A binding site that mixes acids, lysines and histidines with a few hydrocarbon side chains poses a double problem: a partner has to cover the nonpolar patches while accommodating the charged and polar groups around them. The site here is a largely helical surface of superoxide dismutase from a Saprospiraceae bacterium, and the binder is a 70-residue minibinder. Every structure, and every verdict on whether binding rises, falls or holds, comes from computation rather than measurement.

Target sequence: MKSQLMFFLFTLLMVTNACEPKNTAKSSGSDTLQLNNGEKWEVNEEMMPYLKGMQGALLSYDVAEGDYTMLAETLHGYNKKLIKSCTMDGKSHDQLHVWLHPYLELTDALSKAKTADDAAQIVLKIKSSFETFNQHFQ

Starting binder sequence: VDAFKSLIRAFERAAANQDDDDDDDEKSRKAMRAYIKAMRMYYREKKGIASEEEAREARNELKDAIKALQ

Predicted complex (target, then binder):
Amino acid sequence: MKSQLMFFLFTLLMVTNACEPKNTAKSSGSDTLQLNNGEKWEVNEEMMPYLKGMQGALLSYDVAEGDYTMLAETLHGYNKKLIKSCTMDGKSHDQLHVWLHPYLELTDALSKAKTADDAAQIVLKIKSSFETFNQHFQ
Amino acid sequence: VDAFKSLIRAFERAAANQDDDDDDDEKSRKAMRAYIKAMRMYYREKKGIASEEEAREARNELKDAIKALQ
């Protein structure tokens, strides 16, 4: 009886872990962020005010007392303007969208947050997303 | 030219032409969610996790959302 339970729990965990085949050694190009031969990708200048505005809003946000609904609305407004201002092309544009897609998922999740604790976790992930952006784009 | 990349460009152009009033904001939110889903299904299909039909359906939803912006 104990060995059946241990086997069942162990097998269930192994099946769950085996369902995520990402991070293979073959991860190439378009589905992970890369540098441009060791250099950052350039964004066009019209995007810069909105990128700075997003990061300024995150820096000014107080996790303990801040209005996360208002932050989500502020970021959504900047997200619209960022997309409208983009004139990037080629590989840099492809790489922007590798970053942009998960970032937009996080801001959408923030707009749907049901508790301040959930919102705080999402805000931390958005800040981390911009750390990654700053490591890959200029 | 990759058909998916062309769709992403069409999304950007439609967003660039949109006015900032409340009705356009709701359409913009829907288009951004359709973009998120289309990108997610694209990568999941490349990994063999999502079916070709699921990825196609997400692209069609994005096409419809782009039409609504125009």
């Amino acid at each position: 009886m104990k060995s059946q339970l241990m086997f069942f729990l162990f097998t269930l965990l192994m099946v769950t872990n085996a369902c995520e085949p990402k991070n293979t050694a073959k991860s190439s190009g378009s589905d992970t962020l890369q540098l441009n031969n060791g250099e950052k990708w350039e964004v066009n200048e019209e995007m810069m005010p909105y990128l700075k505005g997003m990061q300024g809003a995150l820096l000014s946000y107080d996790v303990a007392e801040g209005d996360y609904t208002m932050l989500a609305e502020t970021l959504h407004g900047y997200n619209k303007k960022l997309i409208k201002s983009c004139t990037m092309d080629g590989k840099s544009h492809d790489q922007l969208h590798v970053w942009l897609h998960p970032y937009l998922e996080l801001t959408d999740a923030l707009s749907k947050a049901k508790t301040a604790d959930d919102a705080a976790q999402i805000v931390l992930k958005i800040k981390s997303s911009f750390e990654t952006f700053n490591q890959h784009f200029q | 030219v990759d058909a998916f990349k062309s769709l992403i460009r069409a999304f950007e152009r439609a967003a660039a032409n949109q006015d900032d009033d409340d009705d356009d904001d709701e359409k913009s939110r829907k288009a951004m969610r359709a973009y998120i889903k289309a990108m997610r299904m694209y990568y999941r299909e490349k990994k063999g996790i999502a079916s070709e039909e699921e990825a196609r359906e997400a692209r069609n939803e994005l096409k419809d959302a782009i039409k609504a912006l125009q």

In the starting model, the binder's first helix meets the target's Ile83, Lys84, His93, Asp94 and His97. Its second helix runs from the target's Glu73 and His76, across Leu104 and His101, to a loop bearing Ser30 and Asp31. Each variant is made from, and compared with, the best design so far, called the incumbent. Substitutions always refer to the binder.

Introducing R9F is predicted to lower affinity sharply. Arg9, in the first helix, packs on the target's His93 and hydrogen-bonds to both that residue and the Met88 backbone. Phenylalanine keeps the packing but has no donor groups. The binder's Phe11 and Glu12 also lose packing contacts, so the cost may extend along the helix.

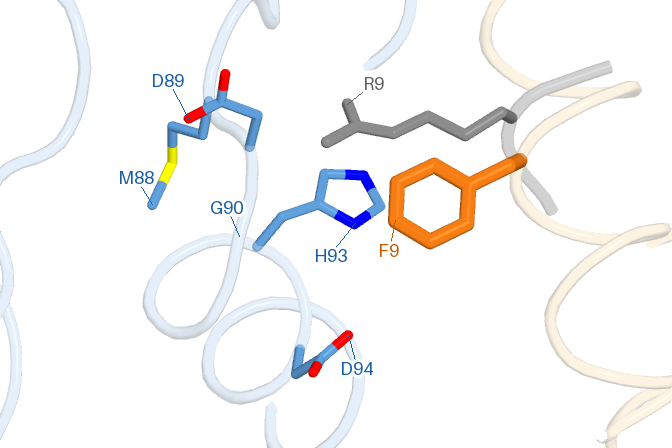
R9F beside the target's Met88, His93 and Asp94, with the old side chain gray, the new one orange and target residues blue. These views use one predicted model apiece and draw its polar contacts as dashes; some don't hold up in repeat predictions, and the text doesn't count them.

The A15L+D25E+M32R+M39D mutant should bind far less avidly than the incumbent, and it has no reliably modelled pose. Met32 had rested against the target's His76, Asn79, Lys80 and Ile83, and Met39 against His97 and His101. Putting charges in these packed second-helix positions is plausibly costly, though four simultaneous substitutions prevent assigning blame.

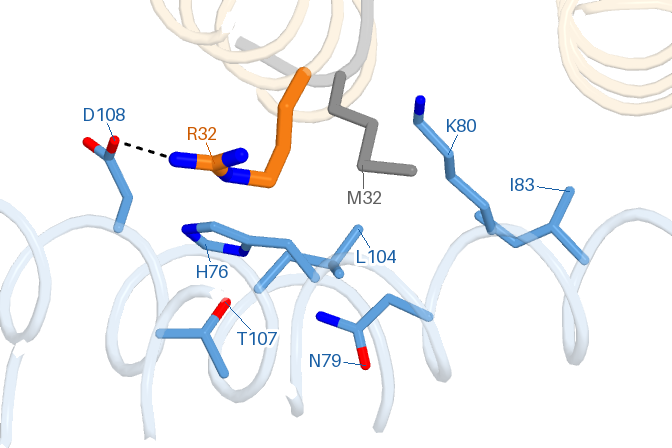
M32R near the target's His76, Asn79, Lys80, Ile83 and Leu104.

Set against the incumbent, R40E is predicted to outperform it, and is carried forward. This second-helix substitution trades a salt bridge with the target's Glu105 for a nearby like charge, so the local chemistry does not explain the gain. The benefit may come from farther along, where the binder's Tyr43 and Arg44 now meet the target's Gly29, and Arg44 hydrogen-bonds to the target's Ser28.

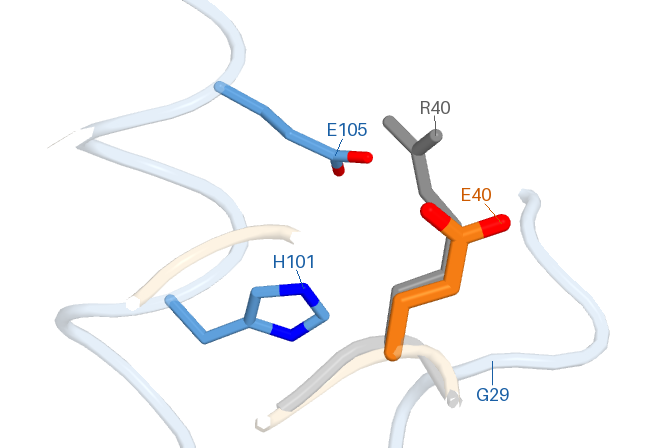
R40E with the target's Gly29, His101 and Glu105.

For M39L+K47R, the computed binding is stronger than the incumbent's, and both substitutions are kept. Leu39 covers the target's His97 and His101 as methionine did. At the end of the second helix, Arg47 gives up the lysine's hydrogen bonds to the target's loop backbone and only grazes Asp31. Elsewhere, the binder's Met32 gains packing on the target's Ile83 and Leu104, while the first helix sheds some contacts. Better seating of the second helix may be responsible, but neither substitution can be credited alone.

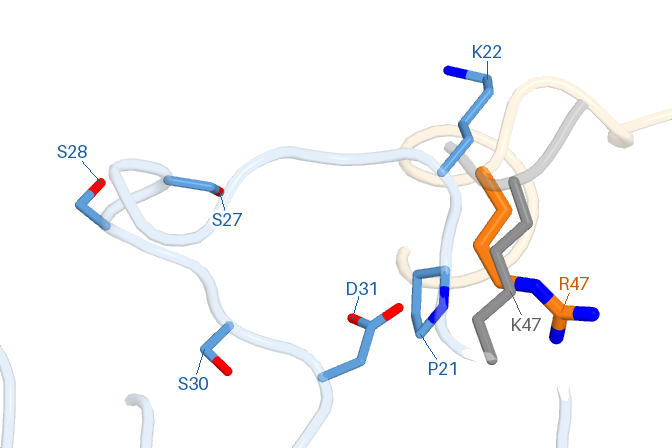
K47R beside the target's Ser28, Ser30 and Asp31.

Introducing D25L+Y43F greatly reduces predicted affinity. Asp25, early in the second helix, had only brushed the target's His76, whereas Tyr43 packed on Asp31, Val98 and His101 and hydrogen-bonded to the backbone of His97 and Val98. The binder now adopts another pose, with Phe43 on the target's Lys84 and Leu25 making no lasting contact. Such a shift says little about either substitution separately.

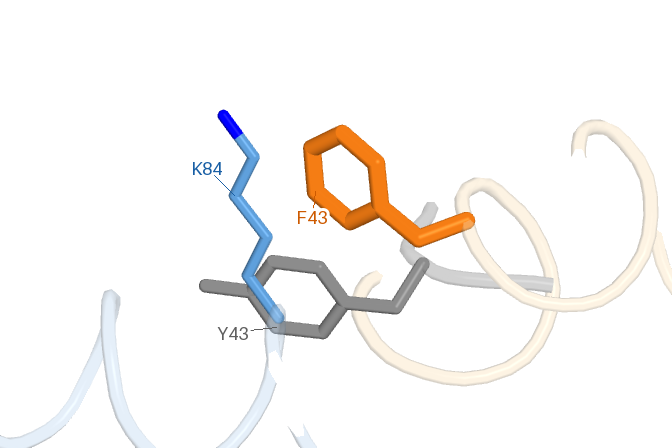
Y43F near the target's Lys84, with the old binder laid onto the new pose.

The R29L mutant is expected to bind much more weakly, and no convincing pose emerges. Arg29, in the second helix, lies against the target's His76. Leucine is shorter, branched and uncharged, which suggests that arginine's reach or its charge matters on this acid-flanked part of the site.

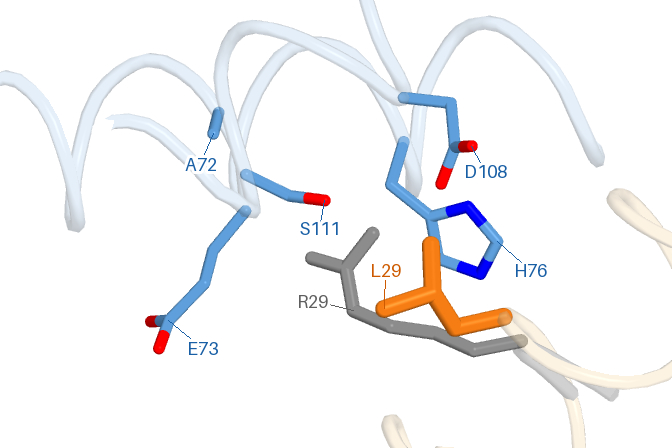
R29L near the target's Glu73, His76 and Asp108.

In the predictions, K5Y+A16Q falls far behind the incumbent. Gln16 adds packing on the target's Lys84 and a hydrogen bond to the Cys86 backbone. At the other end of the first helix, however, Tyr5 forfeits the lysine's salt bridge with the target's Asp94, and the binder's Ser28 and Tyr43 lose contacts too. These losses apparently outweigh the gains.

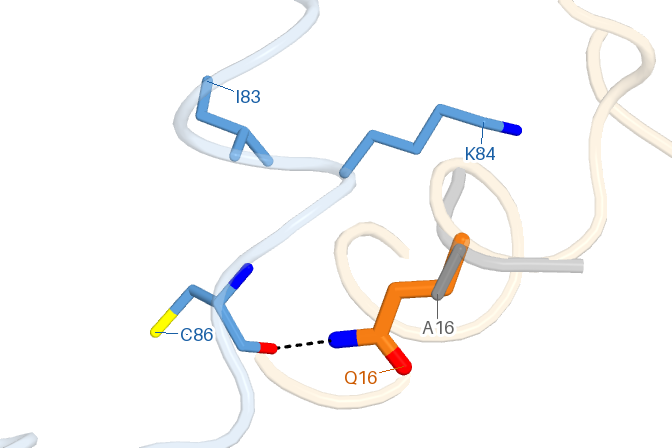
A16Q beside the target's Ile83, Lys84 and Cys86.

With A31V, modelled binding is about as strong as before, and the incumbent stays. Neither alanine nor valine at this second-helix position keeps contact with the target, so the added bulk has little to act on.

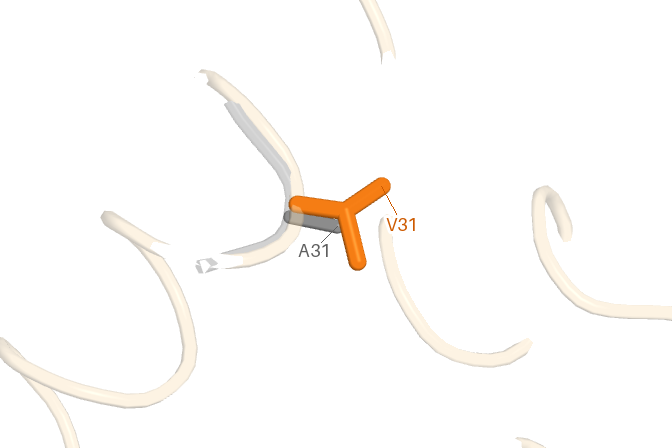
A31V, with no target residue close enough to draw.

Introducing A16P+K46I is predicted to cut affinity steeply. Ile46 cannot keep the lysine's salt bridge with the target's Asp31. Proline, which lacks a backbone NH, may distort the end of the first helix; consistent with that, Gln18 and Asp20 in the following binder loop both let go of the target's Lys84.

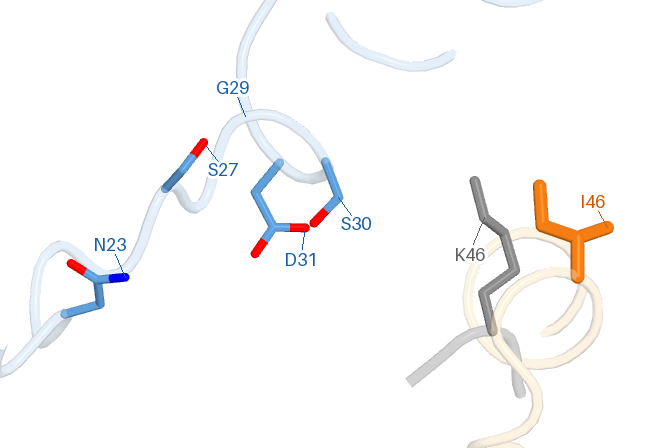
K46I beside the target's Gly29, Ser30 and Asp31.

The D2I+Q18H+Y43F+E61I mutant should bind more avidly, and becomes the incumbent. Positions 2 and 61 make no steady target contact before or after. His18 preserves the loop's backbone hydrogen bond to the target's Lys84, and the binder's Ala15 adds another. Phe43 loses the tyrosine's hydrogen bonds but packs on the target's Asp31, His97, Val98 and His101, while Arg47 takes over the Asp31 salt bridge from Lys46. No one substitution is isolated, but Y43F, earlier part of a displaced binder, is evidently tolerated in this company.

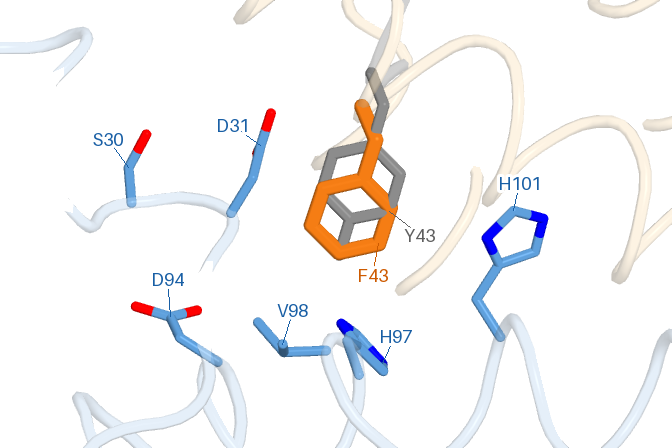
Y43F among the target's Asp31, His97, Val98 and His101.

The set E12T+R29M+R33G+F43K is predicted to underperform by a wide margin, with no dependable pose. Glu12 had hydrogen-bonded to the target's His93 and His97, and Arg33 had paired with Asp108 and Ser111. Threonine probably lacks the reach, and glycine has no side chain to offer. With Arg29 and the Phe43 ring also gone, there are several possible causes.

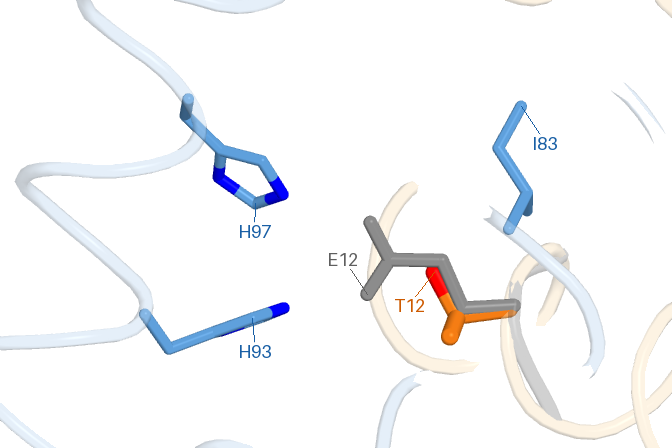
E12T near the target's Ile83, His93 and His97, with the variant laid onto the earlier design's pose.

For D25L+R29L, computed binding is far weaker, again without a credible pose. Asp25 has no steady target contact in the incumbent, whereas Arg29 still rests on the target's His76. Since R29L was damaging alone, it is the likelier cause.

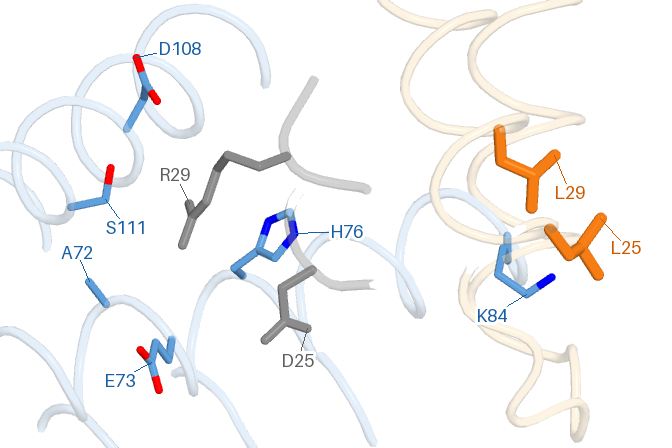
D25L+R29L near the target's Glu73 and His76, with the variant laid onto the earlier design's pose.

Introducing L39M leaves predicted affinity about level, so leucine stays. Methionine covers the same target histidines, His97 and His101, and also reaches Leu100, to no evident benefit. Either nonpolar side chain seems to serve.

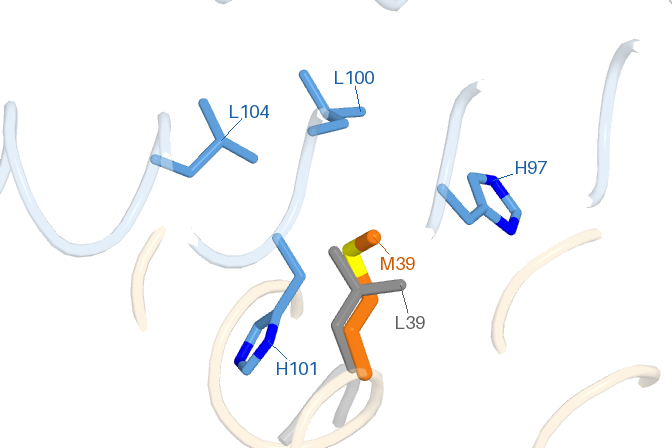
L39M against the target's His97, Leu100, His101 and Leu104.

The E12K+L39M+E40R+F43Y mutant should bind far less well, and its pose is unresolved. Three of these substitutions restore starting residues, giving up Glu40 and Phe43, both of which pack on the target's His101. The new element is Lys12, which puts a positive donor where an acceptor engaged two target histidines. That is a reasonable suspect, though it is not tested alone.

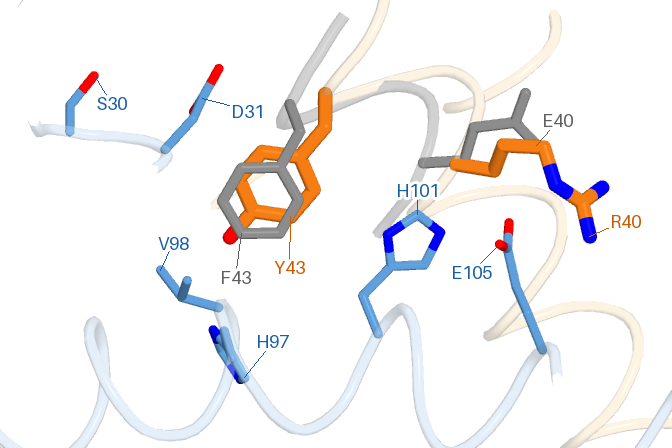
E40R and F43Y near the target's Asp31, His101 and Glu105, with the variant laid onto the earlier design's pose.

Compared with the incumbent, K5H+E40L+F43L+R47Q is predicted to fare much worse, and yields no trustworthy pose. It removes the binder's positive partners for the target's Asp94 and Asp31 and alters two side chains lying on His101. Losing salt bridges at both ends of this patch may compound the loss of the aromatic ring.

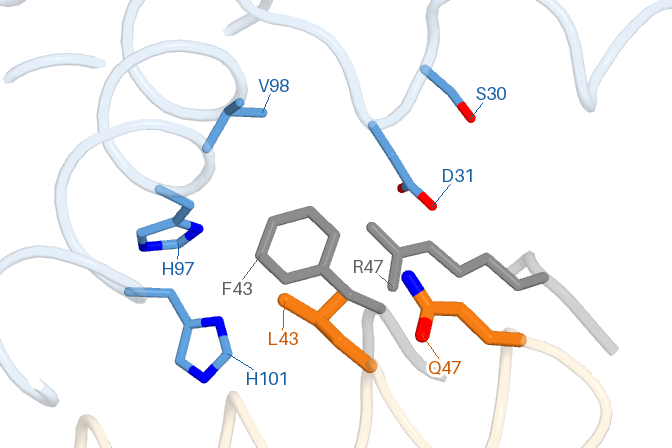
F43L and R47Q near the target's Asp31, Val98 and His101, with the variant laid onto the earlier design's pose.

For D25L alone, modelled binding roughly matches the incumbent's, which is retained. Leucine packs on the target's Glu73 where aspartate had no steady partner, without a clear gain. This strengthens the case against R29L in their pairing.

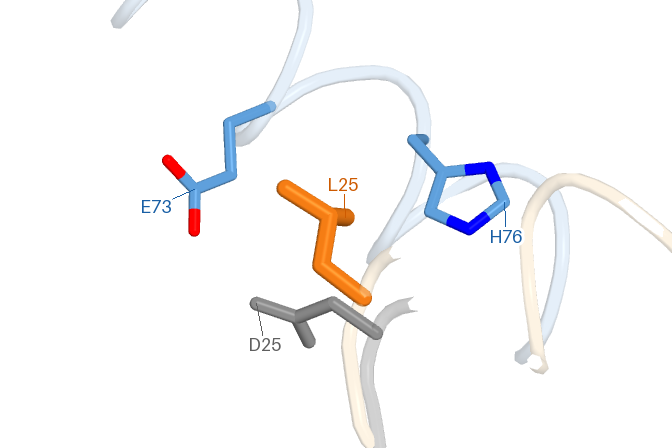
D25L beside the target's Glu73 and His76.

Introducing E12T+L39S+F43Y+K46T lowers predicted affinity drastically and leaves the pose uncertain. Lys46 was only skimming the target's Ser30, and tyrosine has worked at position 43 before. The likelier costs are the shortened side chains at 12 and 39, both of which had contacted the target's His97.

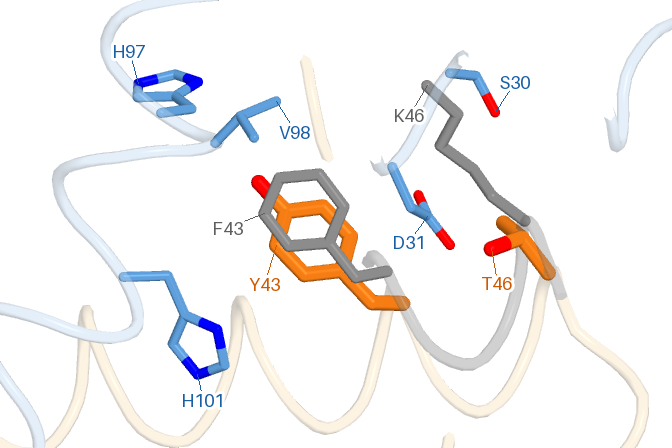
F43Y and K46T near the target's Ser30, Asp31 and His97, with the variant laid onto the earlier design's pose.

The best design overall carries D2I+Q18H+M39L+R40E+Y43F+K47R+E61I. It is predicted to bind far better than the start, with a confidently modelled interface.

Final binder sequence: VIAFKSLIRAFERAAANHDDDDDDDEKSRKAMRAYIKALEMYFREKRGIASEEEAREARNILKDAIKALQ

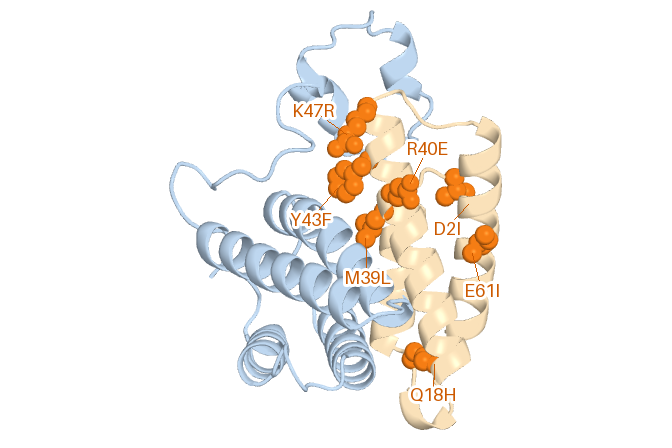
The final complex, with the target pale blue, the binder pale orange and side chains that differ from the start as orange spheres.

The predictions favor a second helix with a nonpolar face: Met32, Tyr35 and Ile36 over the target's Ile83 and Leu104, leucine or methionine at 39 over His97 and His101, and an aromatic ring at 43 against Val98. Around this face they favor long, charged side chains. The binder's Arg9 and Arg29 lie on the target's His93 and His76, and Glu12 bridges His93 and His97. Lys5, Arg33 and Arg47 pair with the target's Asp94, Asp108 and Asp31, while the binder's backbone at 15 and 18 holds Lys84. At 40, glutamate is preferred to arginine despite the target's neighboring Glu105. Binder positions 25 and 31 tolerate the single nonpolar substitutions tried.

The clearest things to avoid are phenylalanine at 9 and leucine at 29, each predicted to be very costly alone. Combined variants also argue, less directly, against replacing Glu12 or Lys5, putting proline at 16, or placing charged or small polar residues on the nonpolar face.